# Swapping side chains on an antibody against an Immunity protein 35 domain

Our target is an Immunity protein 35 domain-containing protein from Rhodobacterales: MAEEQQTLTAEAIVDKAFDYFEKLVSRGKQLDGVLLEGLEPEDDGWIVSIGFNGRRYETSEPTSPSAMAALSGFGSKTTKTVREVRHFHLDKQGNFQRLT

Our starting binder is an antibody Fv: VH: QVQLQESGPGLVQPSQSLSITCTVSGFPHTSITIHWVRQSPGKGLEWLGVIFRKGYVYYNAAFISRLSISKDNSKSQVFFKMNSLQTNDTAIYFCVRLIDDGYYGTYWGQGTLVTVSA VL: DVLMTQTPLSLPVSLGDQASISCRSSQTLDISNELYRLEWYLQKPGQSPKLLIYKADNRYSGVPDRFSGSGSGTDFTLKISRVEAADLGVYYCFQKVYVKITFGGGTKLEIK

A model of the two together, with the target as the first chain:
Amino acid sequence: MAEEQQTLTAEAIVDKAFDYFEKLVSRGKQLDGVLLEGLEPEDDGWIVSIGFNGRRYETSEPTSPSAMAALSGFGSKTTKTVREVRHFHLDKQGNFQRLT
Amino acid sequence: QVQLQESGPGLVQPSQSLSITCTVSGFPHTSITIHWVRQSPGKGLEWLGVIFRKGYVYYNAAFISRLSISKDNSKSQVFFKMNSLQTNDTAIYFCVRLIDDGYYGTYWGQGTLVTVSA
Amino acid sequence: DVLMTQTPLSLPVSLGDQASISCRSSQTLDISNELYRLEWYLQKPGQSPKLLIYKADNRYSGVPDRFSGSGSGTDFTLKISRVEAADLGVYYCFQKVYVKITFGGGTKLEIK
Repeated sequence: MAEEQQTLTAEAIVDKAFDYFEKLVSRGKQLDGVLLEGLEPEDDGWIVSIGFNGRRYETSEPTSPSAMAALSGFGSKTTKTVREVRHFHLDKQGNFQRLT
Repeated sequence: QVQLQESGPGLVQPSQSLSITCTVSGFPHTSITIHWVRQSPGKGLEWLGVIFRKGYVYYNAAFISRLSISKDNSKSQVFFKMNSLQTNDTAIYFCVRLIDDGYYGTYWGQGTLVTVSA
Repeated sequence: DVLMTQTPLSLPVSLGDQASISCRSSQTLDISNELYRLEWYLQKPGQSPKLLIYKADNRYSGVPDRFSGSGSGTDFTLKISRVEAADLGVYYCFQKVYVKITFGGGTKLEIK
């Protein structure tokens, strides 16, 4: 009765956003580094930002200059990761509105 | 009824890793949200991070490079790991369950003291 | 981050006195309908904090009615109408409007 205007807690909103992340973004894939990046209010709900490690690639350039690297005459290979973020717009009841 | 119990190492040397297990009992569901908080004389209460119902995490930015939280729902356990401890990481560490699903109550574990000294 | 400023840091009282503790946030806590997820806790030595007040003004189950919370926006108050020995300890305000919890610095309620 008094619960008709009930608003979900921040934790519940985030849990629903992760449900939508699994349905719309990962879609059965096992994505790496999945983290909540932020939670922001808006007039009629929430924006939940979820980040993950996207594309990885190797580079030959030094990541840290040092006397030992200079003496060896060798650059080192490193793996770089690009963070990707998706913004889930939910209403106050946690219903999905849009993904950006 | 609902209980949270931390199990940790007590004494840790600098640069070593800290592992704490939080065991949850008395709750009707094994998929719960657990926060981690520590308390120290110099910094008071500090929020460290949270693991959500589905196992996703959100960390305090100051700790993100050295903190890992995970869980095993089949054992009702949440695992806290923090690397590269220094003496200013000496604190009482708590796992905490907050009101987030229509139950009224906030449950703190008893806390586990972790002392970091050479 | 939402900074929580709690005053006073120490509050000496006699038993039976009224006590009043203030908590101020750096941002309004009325952004959502779960809005005043402002809580008050009491911590006794050697114990974990125990919840007293949730949503700024709701007493948790089993908390005596001599405890009351009030306030809105950025300014919140905990009052104890008649301090008893069992009420001594450190009081904290917490905000939980966002996932990251932030805490007041504490108020030690102690005998004069």

Binder residues carry H: or L: for the heavy or light chain, numbered sequentially along each; target residues have no prefix. Every structure and outcome here is a model prediction, not an experimental finding.

The site is a helix bearing Glu11, Asp15, Phe18, Asp19 and Glu22, beside a strand bearing Leu35 and Leu36. CDR-H2 spans both, while CDR-L1 reaches Thr7 in a loop. We compare each mutant with the incumbent, the best design so far.

## Arginine in place of L:Val97

Once L:Arg97 is adopted in CDR-L3, the binder is predicted to bind far more tightly, and this mutant becomes the incumbent. Valine grazes Ala10 and Trp46; arginine adds only a brush with Pro41. Positive charge may suit this acidic target, but the contacts don't explain so large a gain.

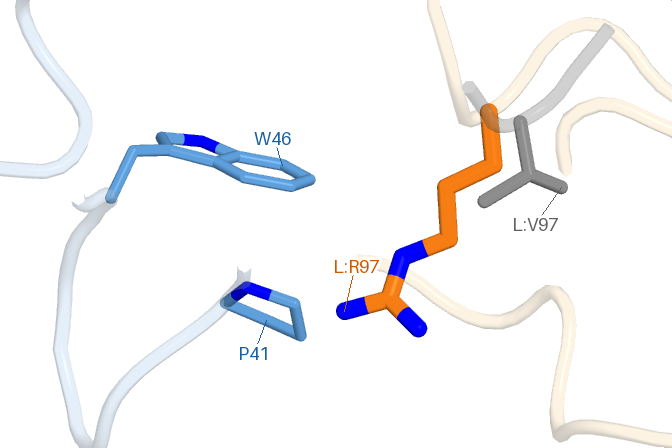
Arginine in place of L:Val97 near Pro41 and Trp46, with the old side chain gray, the new orange and the target blue. Each close-up shows one of several predicted models, with close polar atoms joined by dashes; the text goes by what most predictions agree on, which may be fewer bonds.

## Asparagine in place of H:Asp100, isoleucine in place of L:Tyr98

With both swaps, the modelled complex is less stable. In CDR-H3, asparagine removes a negative charge near Glu11 but trades a hydrogen bond to Thr9 for packing. In CDR-L3, isoleucine keeps Trp46 and leaves Pro41 for Ala10, Leu39 and Glu40. Either swap could be responsible.

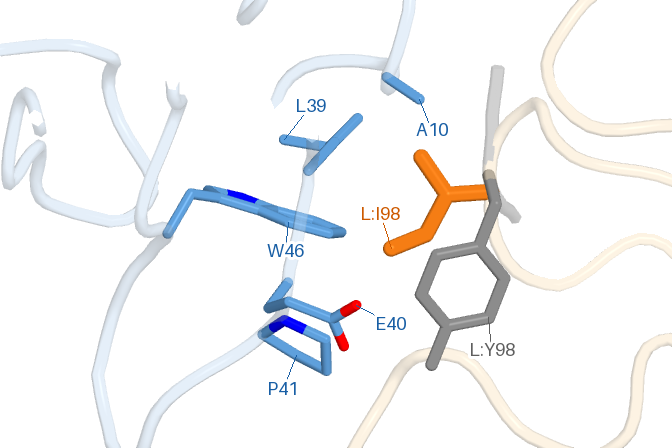
Isoleucine in place of L:Tyr98, with Ala10, Leu39, Glu40, Pro41 and Trp46.

## Glutamine in place of L:Lys96

With L:Gln96 in CDR-L3, predicted binding deteriorates. Neither side chain touches the target steadily, and CDR-L1 actually gains packing. Losing a positive charge might matter at a distance.

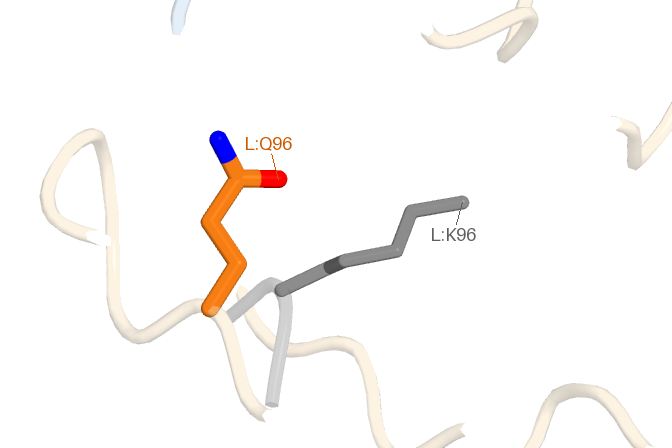
Glutamine in place of L:Lys96, with the old binder overlaid on the new pose and no target residue nearby.

## Leucine in place of H:His29, arginine in place of H:Tyr58

For this mutant, expected affinity falls. Position 29, in CDR-H1, stays clear of the target. Arginine keeps tyrosine's packing on Leu36 and adds a hydrogen bond to the Glu37 backbone, so the contacts leave the decline unexplained.

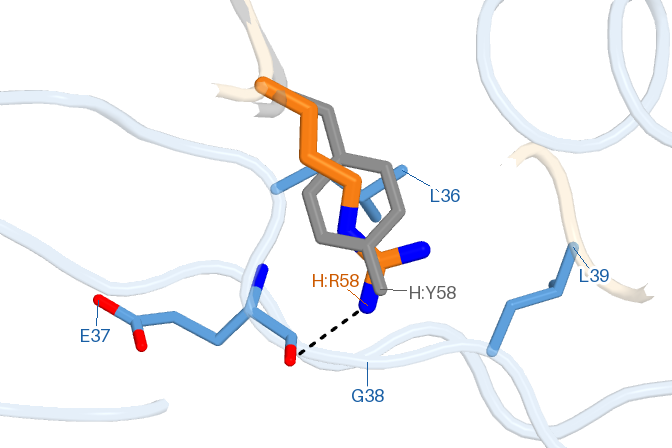
Arginine in place of H:Tyr58, beside Leu36 through Leu39.

## Alanine in place of L:Tyr60

The computed effect of L:Ala60 on binding is unfavorable. This CDR-L2 position makes no steady contact either way, yet H:Tyr59 loses its packing on Leu35, suggesting an indirect effect.

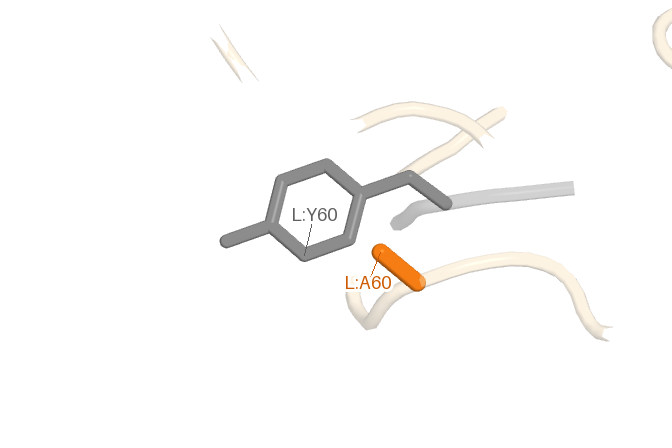
Alanine in place of L:Tyr60, with no target residue close enough to draw.

## Methionine in place of H:Val57, isoleucine in place of H:Tyr58

Once these CDR-H2 swaps are made, the binder is predicted to bind far more loosely. Both original residues hold Leu36, valine through a backbone hydrogen bond and tyrosine through packing. The mutant has no reliable placement, so we cannot say what replaces those contacts.

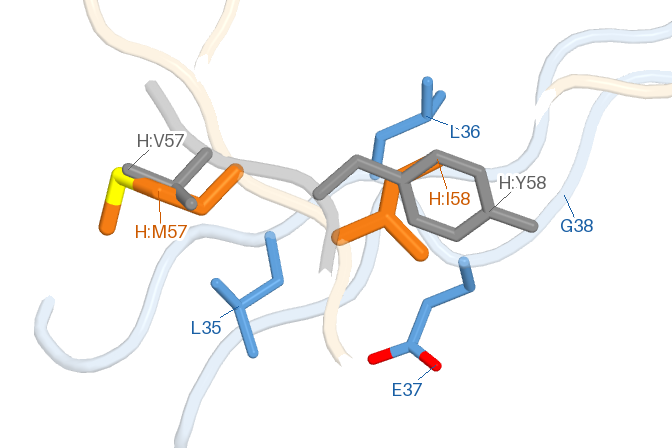
Methionine in place of H:Val57 and isoleucine in place of H:Tyr58, with Leu35 through Gly38.

## Proline in place of H:Val57, valine in place of L:Leu29, alanine in place of L:Tyr60

With all three, the modelled complex is more stable, and we have a new incumbent. Proline keeps the backbone bond to Leu36 and adds packing on Leu35; its ring may steady the loop. Neither light-chain position touches the target steadily, though L:Leu35 gains Thr9, Ala10 and Trp46. L:Ala60 was unfavorable alone, but no swap here can be credited separately.

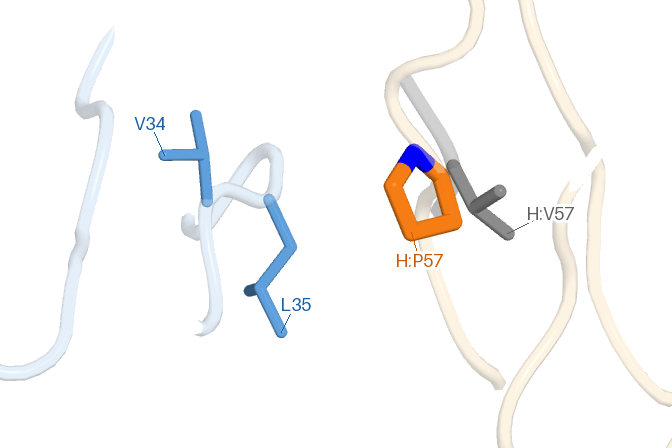
Proline in place of H:Val57, beside Val34 and Leu35.

## Tyrosine in place of H:Arg53, histidine in place of H:Tyr56, isoleucine in place of L:Leu35

Here predicted binding deteriorates sharply. At position 53, the salt bridge to Asp15 becomes mere packing. Histidine keeps Phe18 but loses Val34 and the hydrogen bond to Glu22, while isoleucine makes none of leucine's contacts. The binder shifts, breaking H:Pro57's backbone bond to Leu36.

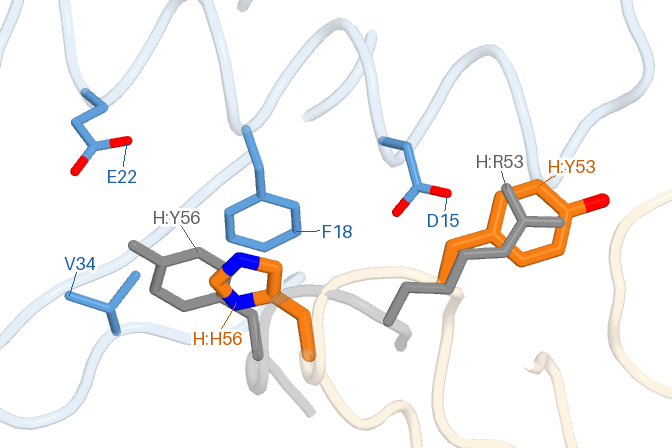
Tyrosine in place of H:Arg53 and histidine in place of H:Tyr56, with Asp15, Phe18, Glu22 and Val34.

## Valine in place of L:Ile31, lysine in place of L:Tyr36

For this CDR-L1 mutant, expected affinity rises, and it takes over as incumbent. Isoleucine had no steady contact; valine packs on Thr7 and Trp46 and makes a backbone hydrogen bond to Lys92. Lysine, like tyrosine, stays off the target but adds positive charge. The pose shifts, bringing H:Phe52 onto Phe18 and parting H:Asp100 from Glu11. Either swap may drive this.

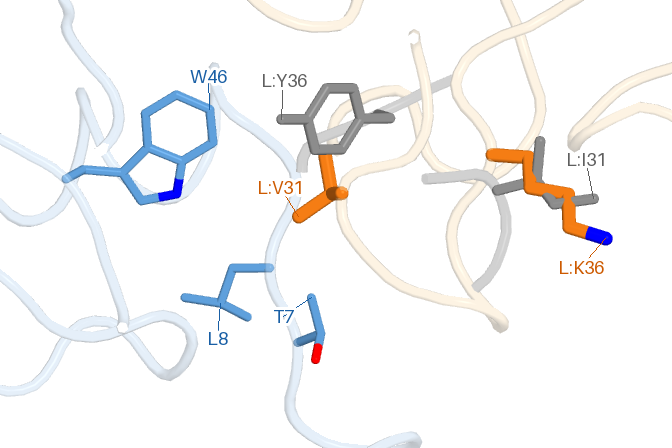
Valine in place of L:Ile31 and lysine in place of L:Tyr36, with Thr7, Leu8, Trp46 and the old binder overlaid on the new pose.

## Tyrosine in place of H:Phe52

The computed effect of H:Tyr52 is strongly unfavorable. Phenylalanine nestles against Glu11, Val14, Phe18 and Leu36; tyrosine keeps only Phe18 and picks up Glu22. The pose moves and the Leu36 backbone bond goes. This largely hydrophobic spot probably cannot accommodate the hydroxyl.

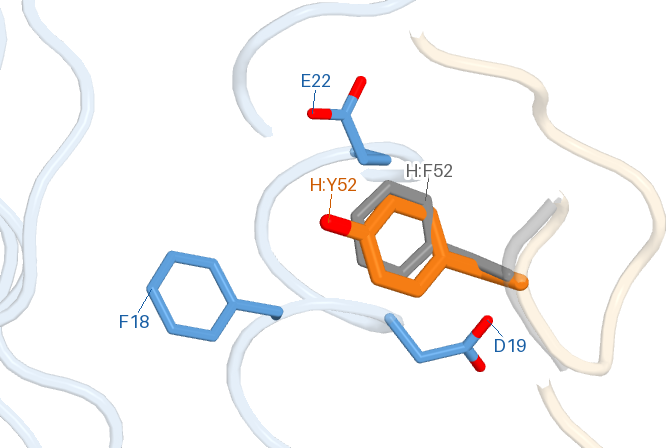
Tyrosine in place of H:Phe52, with Phe18, Asp19, Glu22 and the old binder overlaid on the new pose.

## Glutamate in place of L:Val31

Once L:Glu31 is adopted, the binder is predicted to bind about as before, so the incumbent stays. Valine's packing and Lys92 bond give way to glancing contacts with Thr7 through Ala10 and Trp46. A new hydrogen bond from H:His35 to Glu11 may compensate.

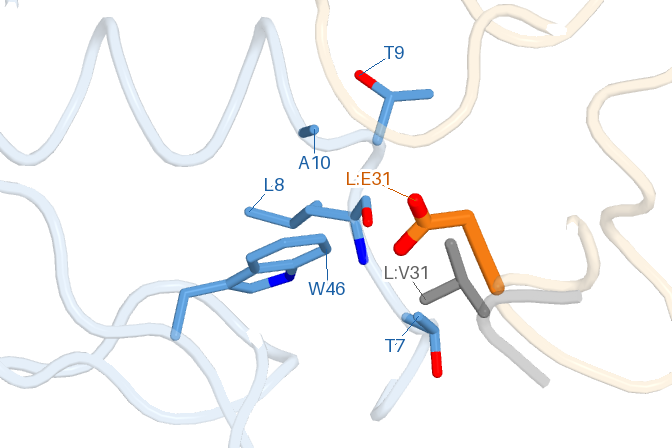
Glutamate in place of L:Val31, near Thr7 through Ala10 and Trp46.

## Glutamate in place of H:Tyr56, phenylalanine in place of H:Leu98

With this pair, the modelled complex is far less stable. Glutamate keeps Phe18 but loses Val34 and Glu22, whose charge may repel it. In CDR-H3, phenylalanine gives up leucine's packing on Glu11. The binder shifts, and again the Leu36 backbone bond breaks.

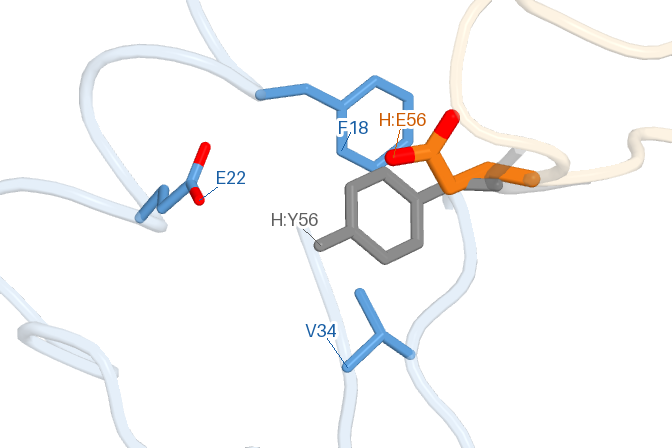
Glutamate in place of H:Tyr56, with Phe18, Glu22 and Val34.

## Histidine in place of H:Gly102

With H:His102, predicted binding is essentially unchanged, and we keep glycine, which only skims Thr9. Histidine makes no steady contact. Neighboring H:Asp101 loses its hold on Thr9 and Ala12 but escapes the like charge of Asp15, perhaps an even trade.

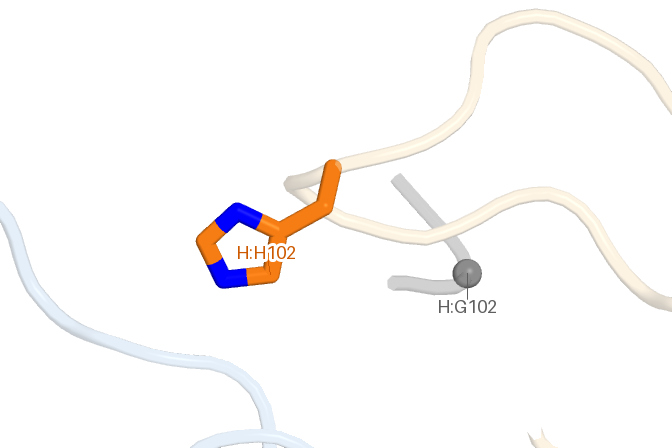
Histidine in place of H:Gly102, with the old binder overlaid on the new pose and no target residue nearby.

## Phenylalanine in place of L:Val31

For the L:Phe31 mutant, expected affinity falls. The ring keeps Trp46 but loses Thr7 and Lys92, and CDR-H3 sheds contacts too. Glutamate gave up the Lys92 bond without evident cost, so rigid bulk is the likelier problem.

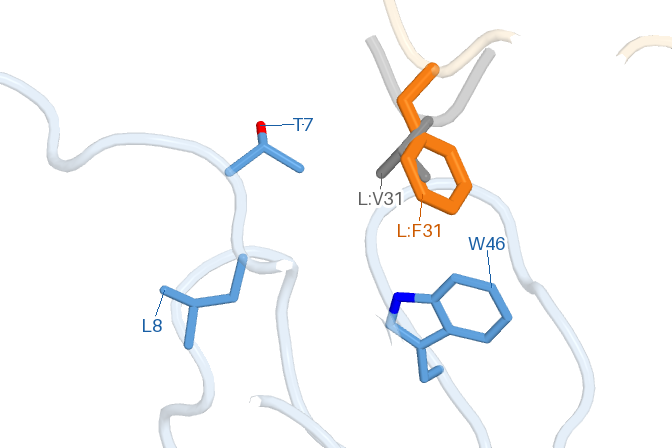
Phenylalanine in place of L:Val31, with Thr7, Leu8 and Trp46.

## Tryptophan in place of L:Leu35

The computed effect of L:Trp35 is strongly unfavorable. Tryptophan keeps leucine's packing on Thr7 and Thr9 and adds Leu8. Across the interface, however, H:Pro57 loses its Leu36 bond and H:Lys54 leaves Phe18. The larger ring may lever the binder out of position.

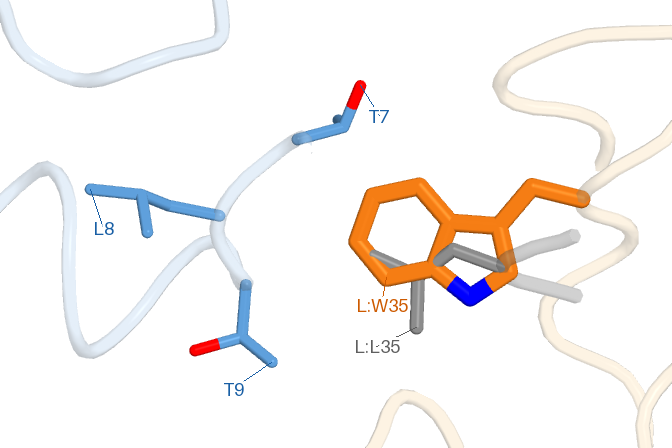
Tryptophan in place of L:Leu35, against Thr7, Leu8 and Thr9.

## Aspartate in place of H:Tyr103

Once H:Asp103 is adopted in CDR-H3, the binder is predicted to bind much as before, and the incumbent stands. Tyrosine hydrogen-bonds to the Thr7 backbone and packs on Leu8 and Thr9, whereas aspartate just brushes Thr9. Those contacts apparently contribute little.

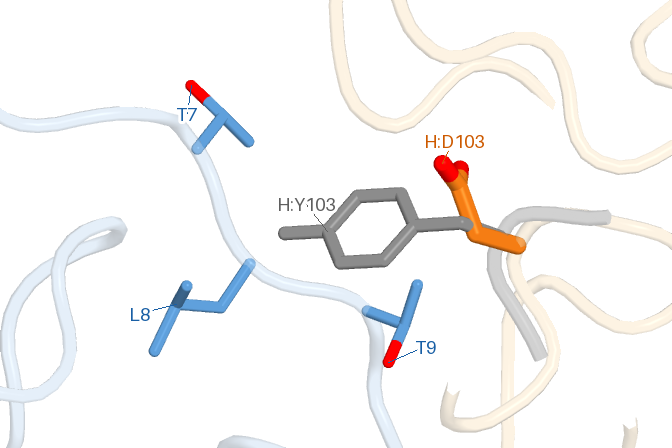
Aspartate in place of H:Tyr103, near Thr7, Leu8 and Thr9.

## Arginine in place of H:Lys54, asparagine in place of L:Val99

With these swaps, the modelled complex is far less stable. Lysine lies across Phe18 and forms salt bridges with Asp19 and Glu22; valine packs on Ala10 and Glu11. Arginine keeps the charge but changes the shape, and asparagine adds polarity. No trustworthy pose emerges, and we cannot apportion blame.

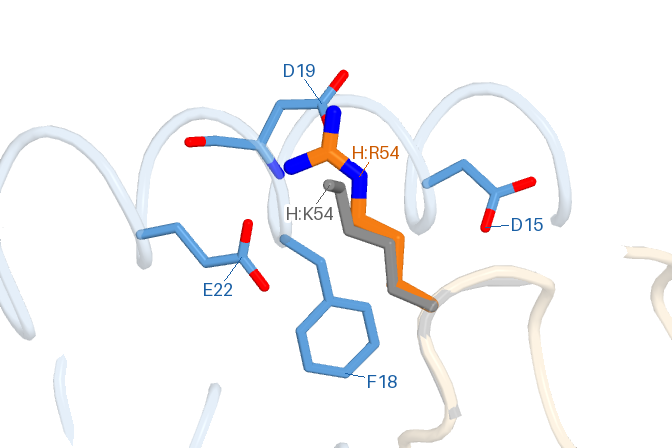
Arginine in place of H:Lys54, overlaid on the earlier pose with Asp15, Phe18, Asp19 and Glu22.

## Tryptophan in place of H:Phe52

With H:Trp52, predicted binding deteriorates sharply. Tryptophan keeps Val14 and Phe18, adds Asp15 and hydrogen-bonds to the Glu11 backbone. But it leaves Leu36, and H:Pro57's bond goes too. Like tyrosine, it seems too large or too polar here.

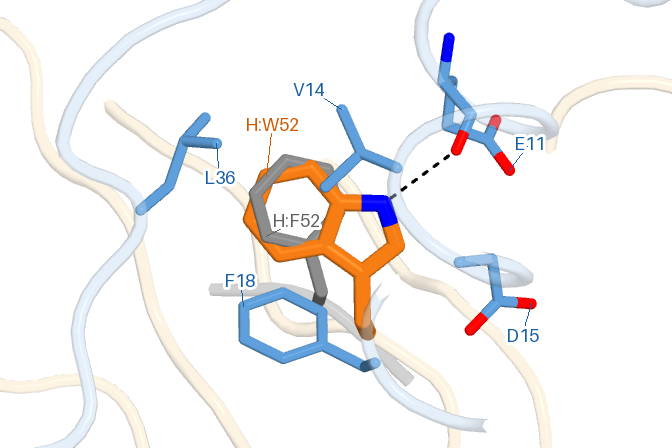
Tryptophan in place of H:Phe52, with Glu11, Val14, Asp15, Phe18 and Leu36.

## What this target wants

The best design carries H:Pro57, L:Val29, L:Val31, L:Lys36, L:Ala60 and L:Arg97, and is predicted to bind far better than the start: VH: QVQLQESGPGLVQPSQSLSITCTVSGFPHTSITIHWVRQSPGKGLEWLGVIFRKGYPYYNAAFISRLSISKDNSKSQVFFKMNSLQTNDTAIYFCVRLIDDGYYGTYWGQGTLVTVSA VL: DVLMTQTPLSLPVSLGDQASISCRSSQTVDVSNELKRLEWYLQKPGQSPKLLIYKADNRASGVPDRFSGSGSGTDFTLKISRVEAADLGVYYCFQKRYVKITFGGGTKLEIK

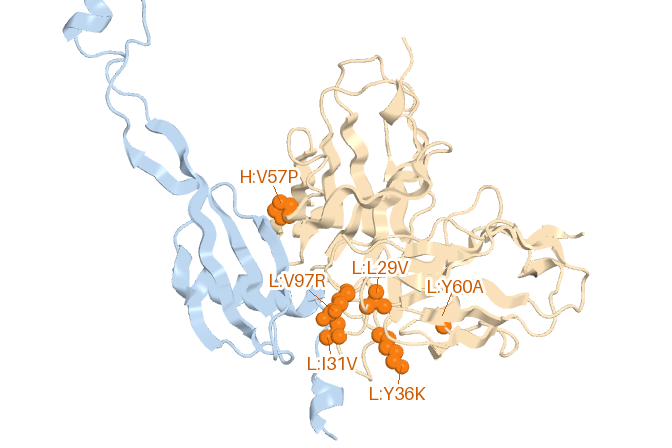
The final complex, with the target pale blue, the binder pale orange and the changed side chains as orange spheres.

The predictions favor an interface anchored on CDR-H2. They favor phenylalanine at H:52 between helix and strand, positive side chains at H:53 and H:54 facing Asp15, Asp19 and Glu22, and tyrosine at H:56 over Phe18 and Val34, though those last three positions were only changed alongside others. Above all, they favor keeping H:57's backbone bond to Leu36, which disappears in every large predicted loss with a reliable pose.

On the light chain, they favor arginine at L:97, lysine at L:96 and modest aliphatic side chains at L:31 and L:35, although L:31 tolerates glutamate. H:102 and H:103 look forgiving. Avoid enlarging H:Phe52 or putting bulky rings at L:31 and L:35, where a local contact can come at the expense of the wider fit.